# Side-chain edits at the interface between a nanobody and PqqD

The surface covered by the nanobody on its target, the bacterial pyrroloquinoline quinone biosynthesis protein PqqD, comprised an exposed β-strand, the loop residues at its ends and neighbouring helices.

Target sequence: MLKSGQAFLQQRFRKDPDFVYRRIAQECLVVPIRHQVGDLNYIYVLNPVADRIWELLDGQNTVQEIRDRLLAEFKATAQEVEQDLREFLEQLVEIGGIKEA

Starting nanobody sequence: EVQLVESGGGLVQAGGSLRLSCAASGFTLSNYDVYWYRQAPGKEREWVAAITSGGSTNYADSVKGRFTISRDNSKNTVYLQMNSLKPEDTAVYYCNVRIILTELMYVEYWGQGTQVTVSS

The predicted pose of the binder on its target:
Amino acid sequence: MLKSGQAFLQQRFRKDPDFVYRRIAQECLVVPIRHQVGDLNYIYVLNPVADRIWELLDGQNTVQEIRDRLLAEFKATAQEVEQDLREFLEQLVEIGGIKEA
Amino acid sequence: EVQLVESGGGLVQAGGSLRLSCAASGFTLSNYDVYWYRQAPGKEREWVAAITSGGSTNYADSVKGRFTISRDNSKNTVYLQMNSLKPEDTAVYYCNVRIILTELMYVEYWGQGTQVTVSS
Repeated sequence: MLKSGQAFLQQRFRKDPDFVYRRIAQECLVVPIRHQVGDLNYIYVLNPVADRIWELLDGQNTVQEIRDRLLAEFKATAQEVEQDLREFLEQLVEIGGIKEA
Repeated sequence: EVQLVESGGGLVQAGGSLRLSCAASGFTLSNYDVYWYRQAPGKEREWVAAITSGGSTNYADSVKGRFTISRDNSKNTVYLQMNSLKPEDTAVYYCNVRIILTELMYVEYWGQGTQVTVSS
């Protein structure tokens, strides 16, 4: 799923179309959509860094390109950004919100 | 699967009492803060009460002294005891849990809601 080292930095991911982004009262939400009878009763709430990552997950940006953009936009070390990216992308894959492009 | 299920709602006369339950499945509720919200017709959802994982409780001013939140960890359930009910307490009541997944994202789980109707 997620690769390690340099291979990870070259991966690209796209959003699953069954996850809908909404901005409500300055909160950034990602809402899964289901077609089956069992209703989904949960939403994912993204902080500002996660919101930016979600925007950049377009199937074209590599993880490295996303990291470099975050470093330019937020005050954090490369090490912090790479760790946050790995943890967040792992979680998004786990919930089915993204897949490798 | 993770679920929250509210129950215990119904029709009650003003001055009466109800106890709502929020039963969790798919995760251990005692690890998390649990919130009750309510939504009356035509109004925004409003916070009512909270109980922390450590057992501390907080209440909205409109319900203080009348409502009591509690938890029974052996049943993976949180309760809202509602006494001295008023017509303005009429609403759908929801329980809510927020679970941190990473430093960048959390998930909110909501129950389907249970209707409380207080007749005058």

All structures and effects described here were predicted, and none rests on a measurement. Residues are numbered sequentially along each chain, without an antibody numbering scheme.

The binder's third complementarity-determining region (CDR3) ran alongside the target strand, Y42 to L46. Binder residues L104, Y106, E108 and framework W110 formed main-chain hydrogen bonds with target N47, V45, I43 and N41, respectively. Binder L101, T102, L104 and M105 reached the helices. Each trial was compared with the baseline, the best design up to that point.

## 1. L to Q at position 104

Changing L to Q at CDR3 position 104 was expected to give a weaker binder. The leucine had rested against target N47, V49, A50, D84 and F88. Glutamine kept the main-chain bond to N47 and added a hydrogen bond to D84, while binder M105 gained contact with target I95. Contact with V49 was lost, however, suggesting that the additions did not repay placing an amide in a partly hydrophobic site.

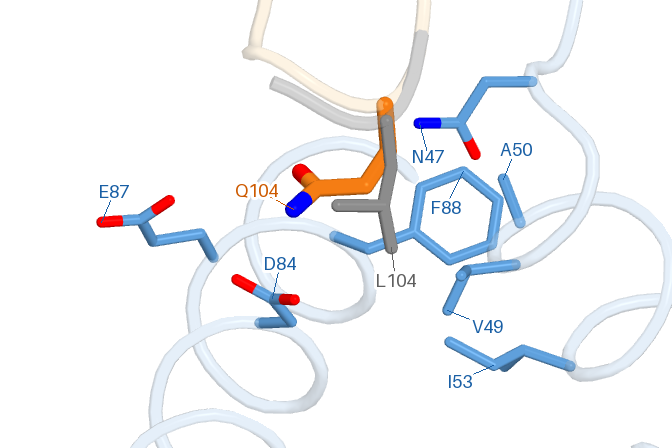
L to Q at position 104, with the old side chain in gray, the new one in orange and target residues, including N47, V49, D84 and F88, in blue. Only one of the repeated predictions is pictured each time, with dashes for its possible hydrogen bonds; the text counts only contacts that most of the models share.

## 2. L to Y at position 101

With L to Y at CDR3 position 101, the design was expected to be a much weaker binder. Leucine had touched both Y44 on the target strand and Q91 on a target helix. The variant could not be placed reliably, so a poor fit of the larger, rigid ring remained only a possible cause.

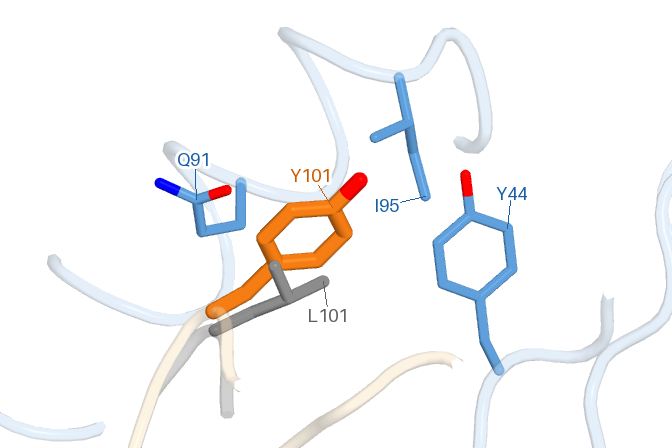
L to Y at position 101, beside target Y44, Q91 and I95.

## 3. Y to W at position 106

The edit Y to W at CDR3 position 106 left predicted binding about the same and was not adopted. Both residues lay against target V45 and bonded to it through the backbone. The larger ring found no new partner, so either aromatic side chain appeared adequate.

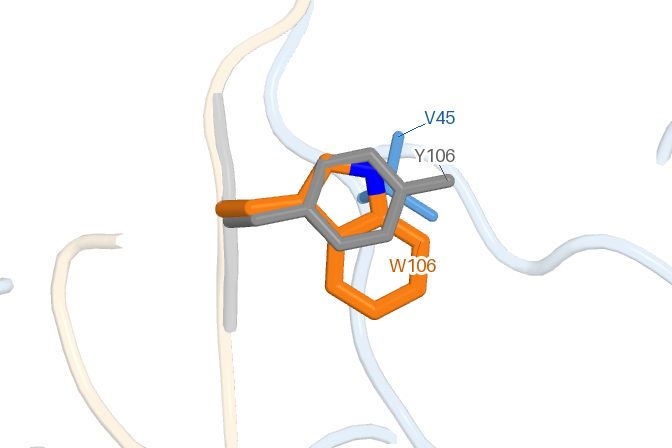
Y to W at position 106, next to target V45.

## 4. V to Y at position 107

A far weaker binder was expected from V to Y at CDR3 position 107. Valine had sat against target Y42 and Y44, whose rings project from the same face of the strand. No dependable binding geometry emerged for the variant. A compact side chain may suit this spot better than another bulky ring.

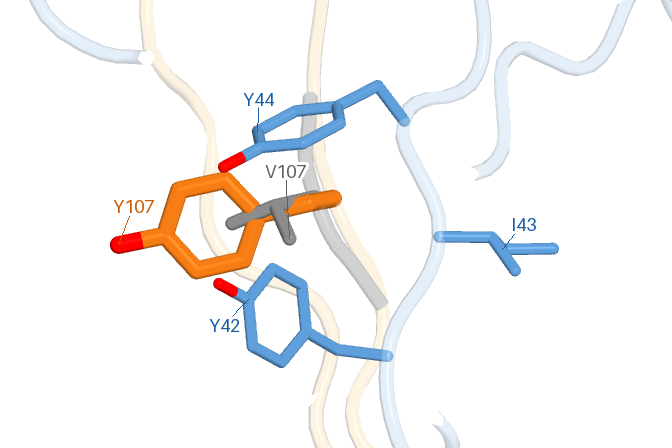
V to Y at position 107, with target Y42, I43 and Y44.

## 5. M to G at position 105

The variant carrying M to G at CDR3 position 105 was expected to be a much weaker binder. Methionine had bridged target Y44 and L46 on the strand and F88 and L92 on a helix. With glycine, the arrangement of the complex was uncertain. Removing the side chain probably left this hydrophobic patch unfilled and may also have loosened the loop.

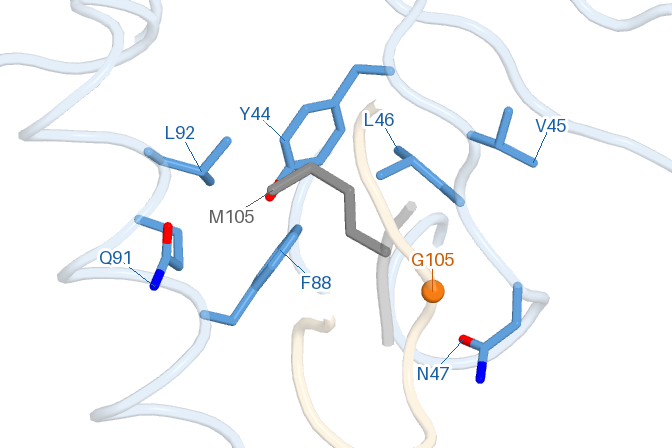
M to G at position 105, among target residues including Y44, L46, F88 and L92.

## 6. Y to F at position 109

Y to F at position 109, at the end of CDR3, was expected to weaken binding. Phenylalanine lacks only the hydroxyl of tyrosine, and it met target Y42 just as tyrosine had. The contacts did not explain the decline.

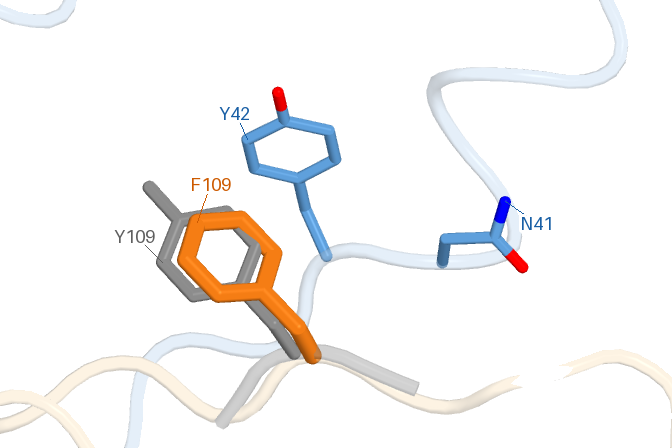
Y to F at position 109, near target N41 and Y42.

## 7. V to D at position 107

After V to D at position 107, the nanobody was expected to be a far weaker binder. Valine's contact with target Y42 and Y44 gave way to a complex too uncertain to interpret. Aspartate is costly to shield from water and is a poor strand former, and either property could have contributed.

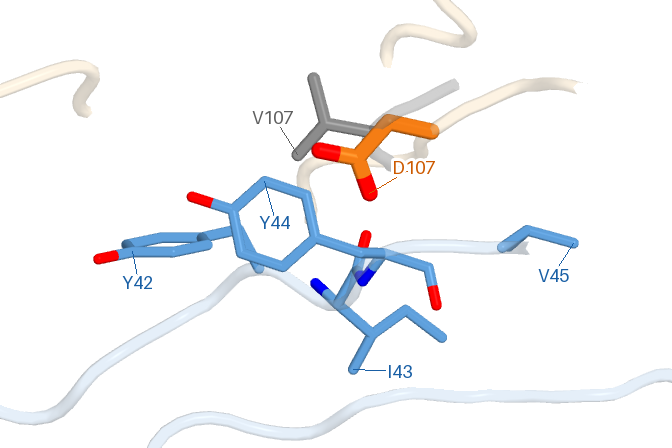
V to D at position 107, with the variant superimposed on the baseline pose beside target Y42 to V45.

## 8. E to F at position 108

The edit E to F at CDR3 position 108 was expected to yield a weaker binder. Glutamate had leaned on target I43 and V45 while pairing with the I43 backbone. Phenylalanine preserved that hydrogen bond and the V45 contact but no longer packed against I43. Although both target side chains are nonpolar, a flat ring apparently matched them poorly.

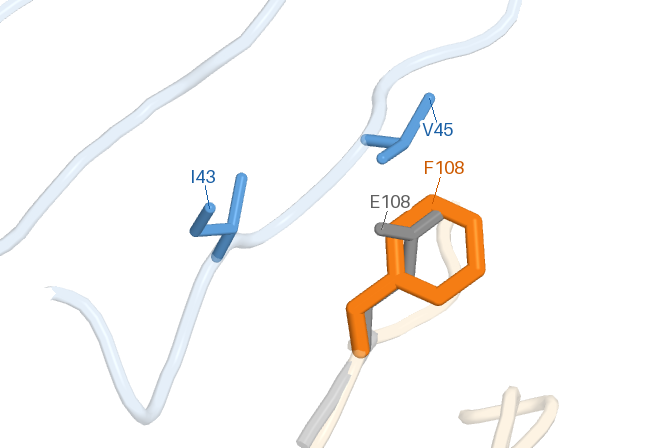
E to F at position 108, opposite target I43 and V45.

## 9. V to T at position 107

Changing V to T at position 107 produced a design expected to be a much weaker binder. Its placement on the target was unreliable, leaving the new contacts unknown. Threonine has nearly the shape of valine, with a hydroxyl in place of a methyl group. Together with the tyrosine and aspartate results, this suggested that target Y42 and Y44 favored a partner both compact and nonpolar.

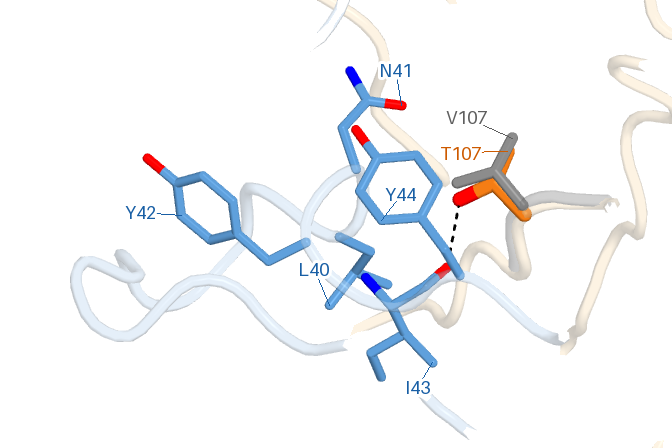
V to T at position 107, alongside target L40 to Y44.

## 10. E to P at position 108

A weaker binder was predicted for E to P at position 108. Proline still touched target V45, but both the packing and the main-chain hydrogen bond with I43 disappeared, as did the bond between binder W110 and target N41. Proline has no amide hydrogen to donate, and the disruption of strand pairing seemed to spread along the chain.

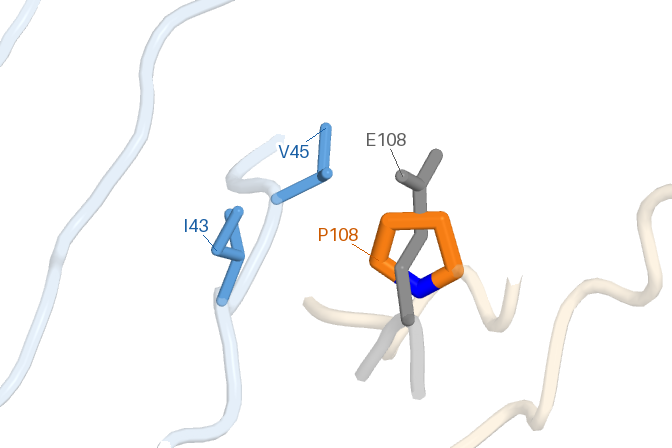
E to P at position 108, with target I43 and V45.

## 11. Y to D at position 109

With Y to D at position 109, predicted binding became far weaker. Tyrosine had lain against target Y42, whereas the aspartate variant had no trustworthy position on the target. A short, charged side chain was presumably a poor partner for that aromatic surface.

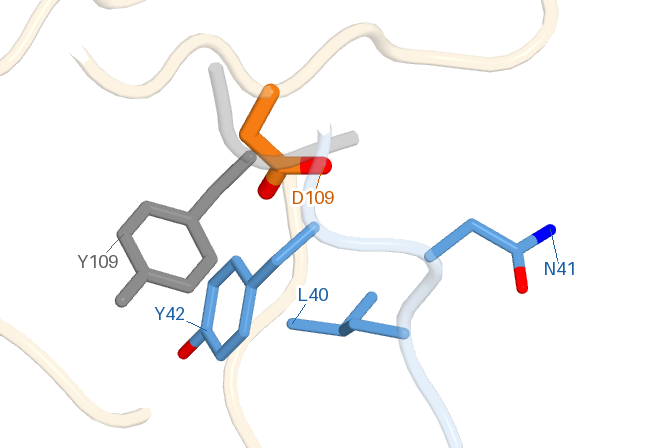
Y to D at position 109, near target L40, N41 and Y42.

## 12. L to K at position 101

The design with L to K at position 101 was expected to be a weaker binder. Lysine retained leucine's contact with target Q91 but lost the one with Y44. A branched aliphatic side chain probably covered that ring better than a flexible, charged one.

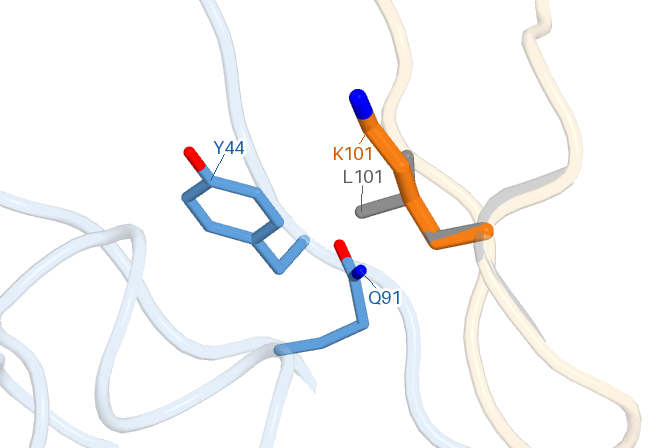
L to K at position 101, beside target Y44 and Q91.

## 13. Y to V at position 109

Y to V at position 109 was expected to make a much stronger binder, and this variant became the baseline. Valine maintained the contact with target Y42, and the backbone of binder framework residue V2 gained a hydrogen bond to that same tyrosine. The smaller side chain may have let the binder's N terminus approach. Valine is also nonpolar and favors strands, which could explain why it helped where the small aspartate had not.

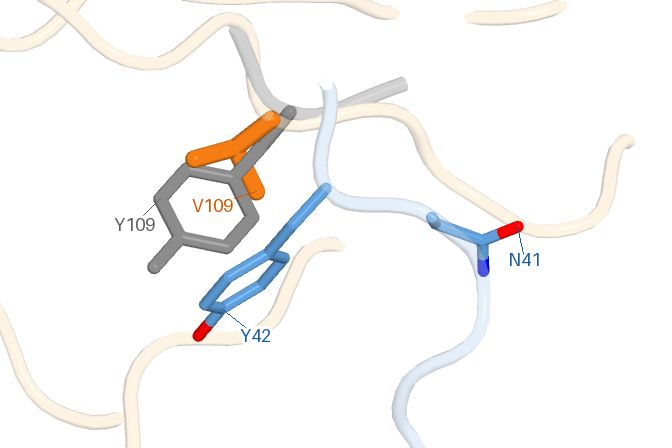
Y to V at position 109, with target N41 and Y42.

## 14. M to P at position 105

Introduced into the V109 baseline, M to P at position 105 was expected to give a far weaker binder. The nanobody shifted on the target, with proline leaving Y44, L46 and L92 to lie against V49, A50, I53 and D84 while still touching F88. Binder L101 lost target Y44 and Q91, and binder T102 also lost Q91. New contacts, from binder V2 to target Y44 and I95 and from binder Q3 to target Y42, did not compensate. Like glycine, proline seemed unable to fill the methionine site.

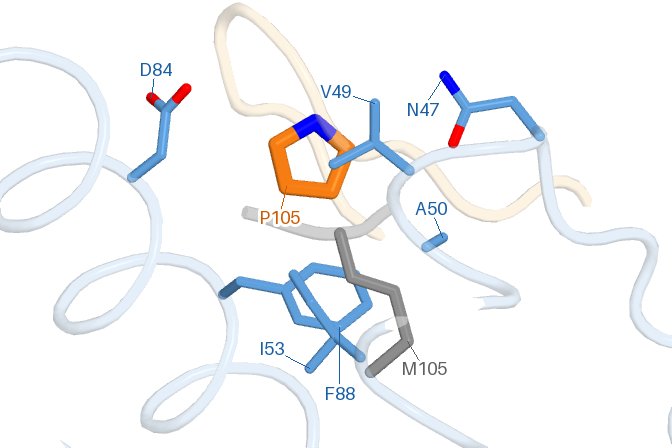
M to P at position 105, with the old binder superimposed on the new pose near target N47, V49, A50, I53, D84 and F88.

## 15. E to N at position 103

E to N at CDR3 position 103 was expected to make little difference to binding, and glutamate was retained. Asparagine preserved the backbone hydrogen bond to target N47 and added a hydrogen bond to target D84. Such a bond may bring little net gain when it replaces bonds to water.

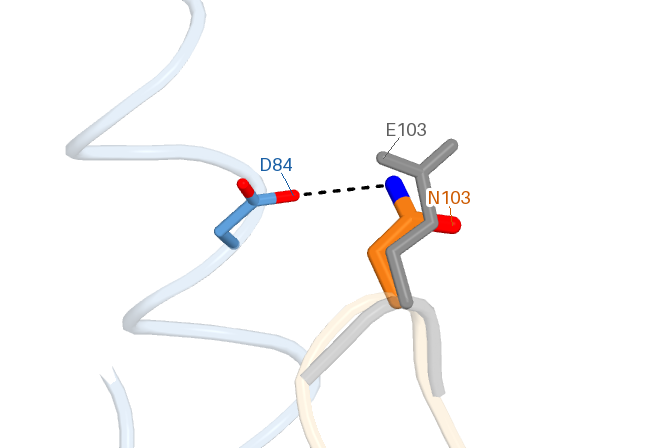
E to N at position 103, next to target D84.

## 16. E to I at position 108

A stronger binder was expected from E to I at position 108, and the edit joined V109 in the baseline. In the preceding baseline, the glutamate had lain close to the negatively charged target E27. Isoleucine removed this pairing of like charges while keeping the main-chain bond to target I43 and the contact with V45, although binder L104 lost touch with target A50. Since phenylalanine and proline had not helped in the starting design, isoleucine's strand-favoring, β-branched shape probably mattered alongside the loss of charge.

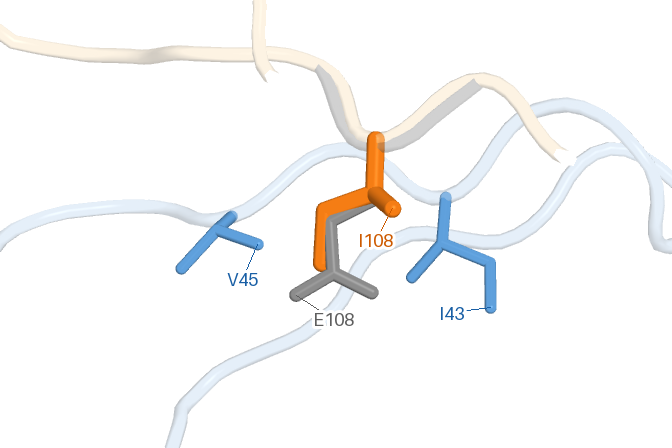
E to I at position 108, opposite target I43 and V45.

## 17. M to F at position 105

The variant with M to F at position 105 was expected to bind about as strongly as the baseline and was not carried forward. Phenylalanine reproduced methionine's contacts with target Y44, L46, F88 and L92. It also reached target Q91, but binder L101 lost its own contact there. The site thus appeared to accept either large hydrophobic side chain.

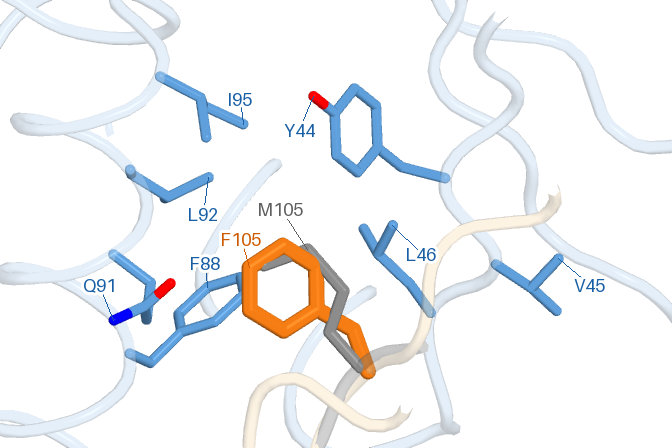
M to F at position 105, among target residues including Y44, L46, F88, Q91 and L92.

## 18. I to S at position 108

Changing I to S at position 108 was expected to give a weaker binder, so isoleucine stayed. Serine held the backbone bond to target I43 but lost contact with V45, and binder W110 no longer rested against target N41. Because serine is also uncharged, the result suggested that isoleucine contributed nonpolar packing as well as neutrality.

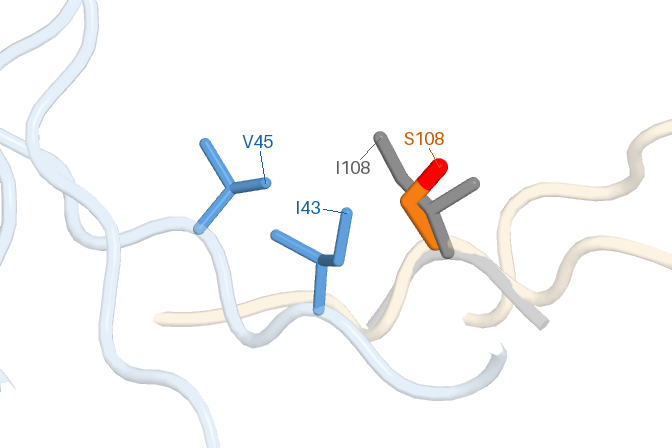
I to S at position 108, with target I43 and V45.

## Final design and preferences of the target

The best design combined Y to V at position 109 with E to I at position 108. It was expected to be a much stronger binder than the starting nanobody, and its interface was modelled with confidence.

Final nanobody sequence: EVQLVESGGGLVQAGGSLRLSCAASGFTLSNYDVYWYRQAPGKEREWVAAITSGGSTNYADSVKGRFTISRDNSKNTVYLQMNSLKPEDTAVYYCNVRIILTELMYVIVWGQGTQVTVSS

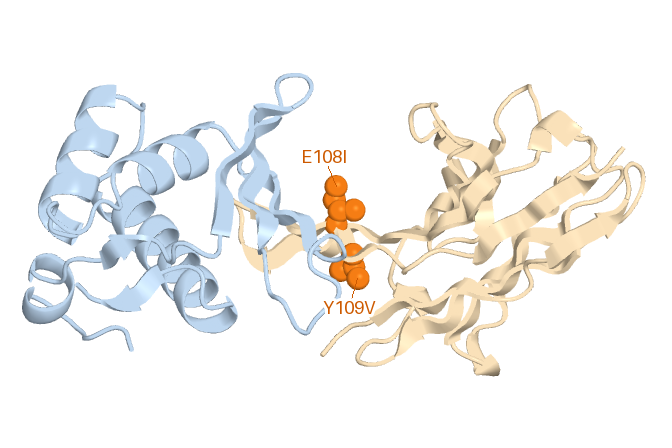
The whole final complex, with the target in pale blue, the binder in pale orange and the edited side chains, I108 and V109, as orange spheres.

The predictions favored a binder that paired its backbone with target N41 to N47 through positions 104, 106, 108 and 110, and supported this pairing with well-fitted nonpolar side chains. Toward the helices, they favored leucine at 101 and 104 and a large hydrophobic residue, methionine or phenylalanine, at 105. Along the strand, they favored β-branched aliphatic residues: valine at 107 against target Y42 and Y44, isoleucine at 108 against V45, and valine at 109 against Y42. Position 106 accepted tyrosine or tryptophan, and 103 accepted glutamate or asparagine.

The predictions disfavored glycine at 105, proline at 105 or 108, and the aromatic rings tried at 101 and 107 to 109. They also disfavored the polar or charged residues tried at 101, 104 and 107 to 109. Extra hydrogen bonds to target D84 brought no predicted improvement.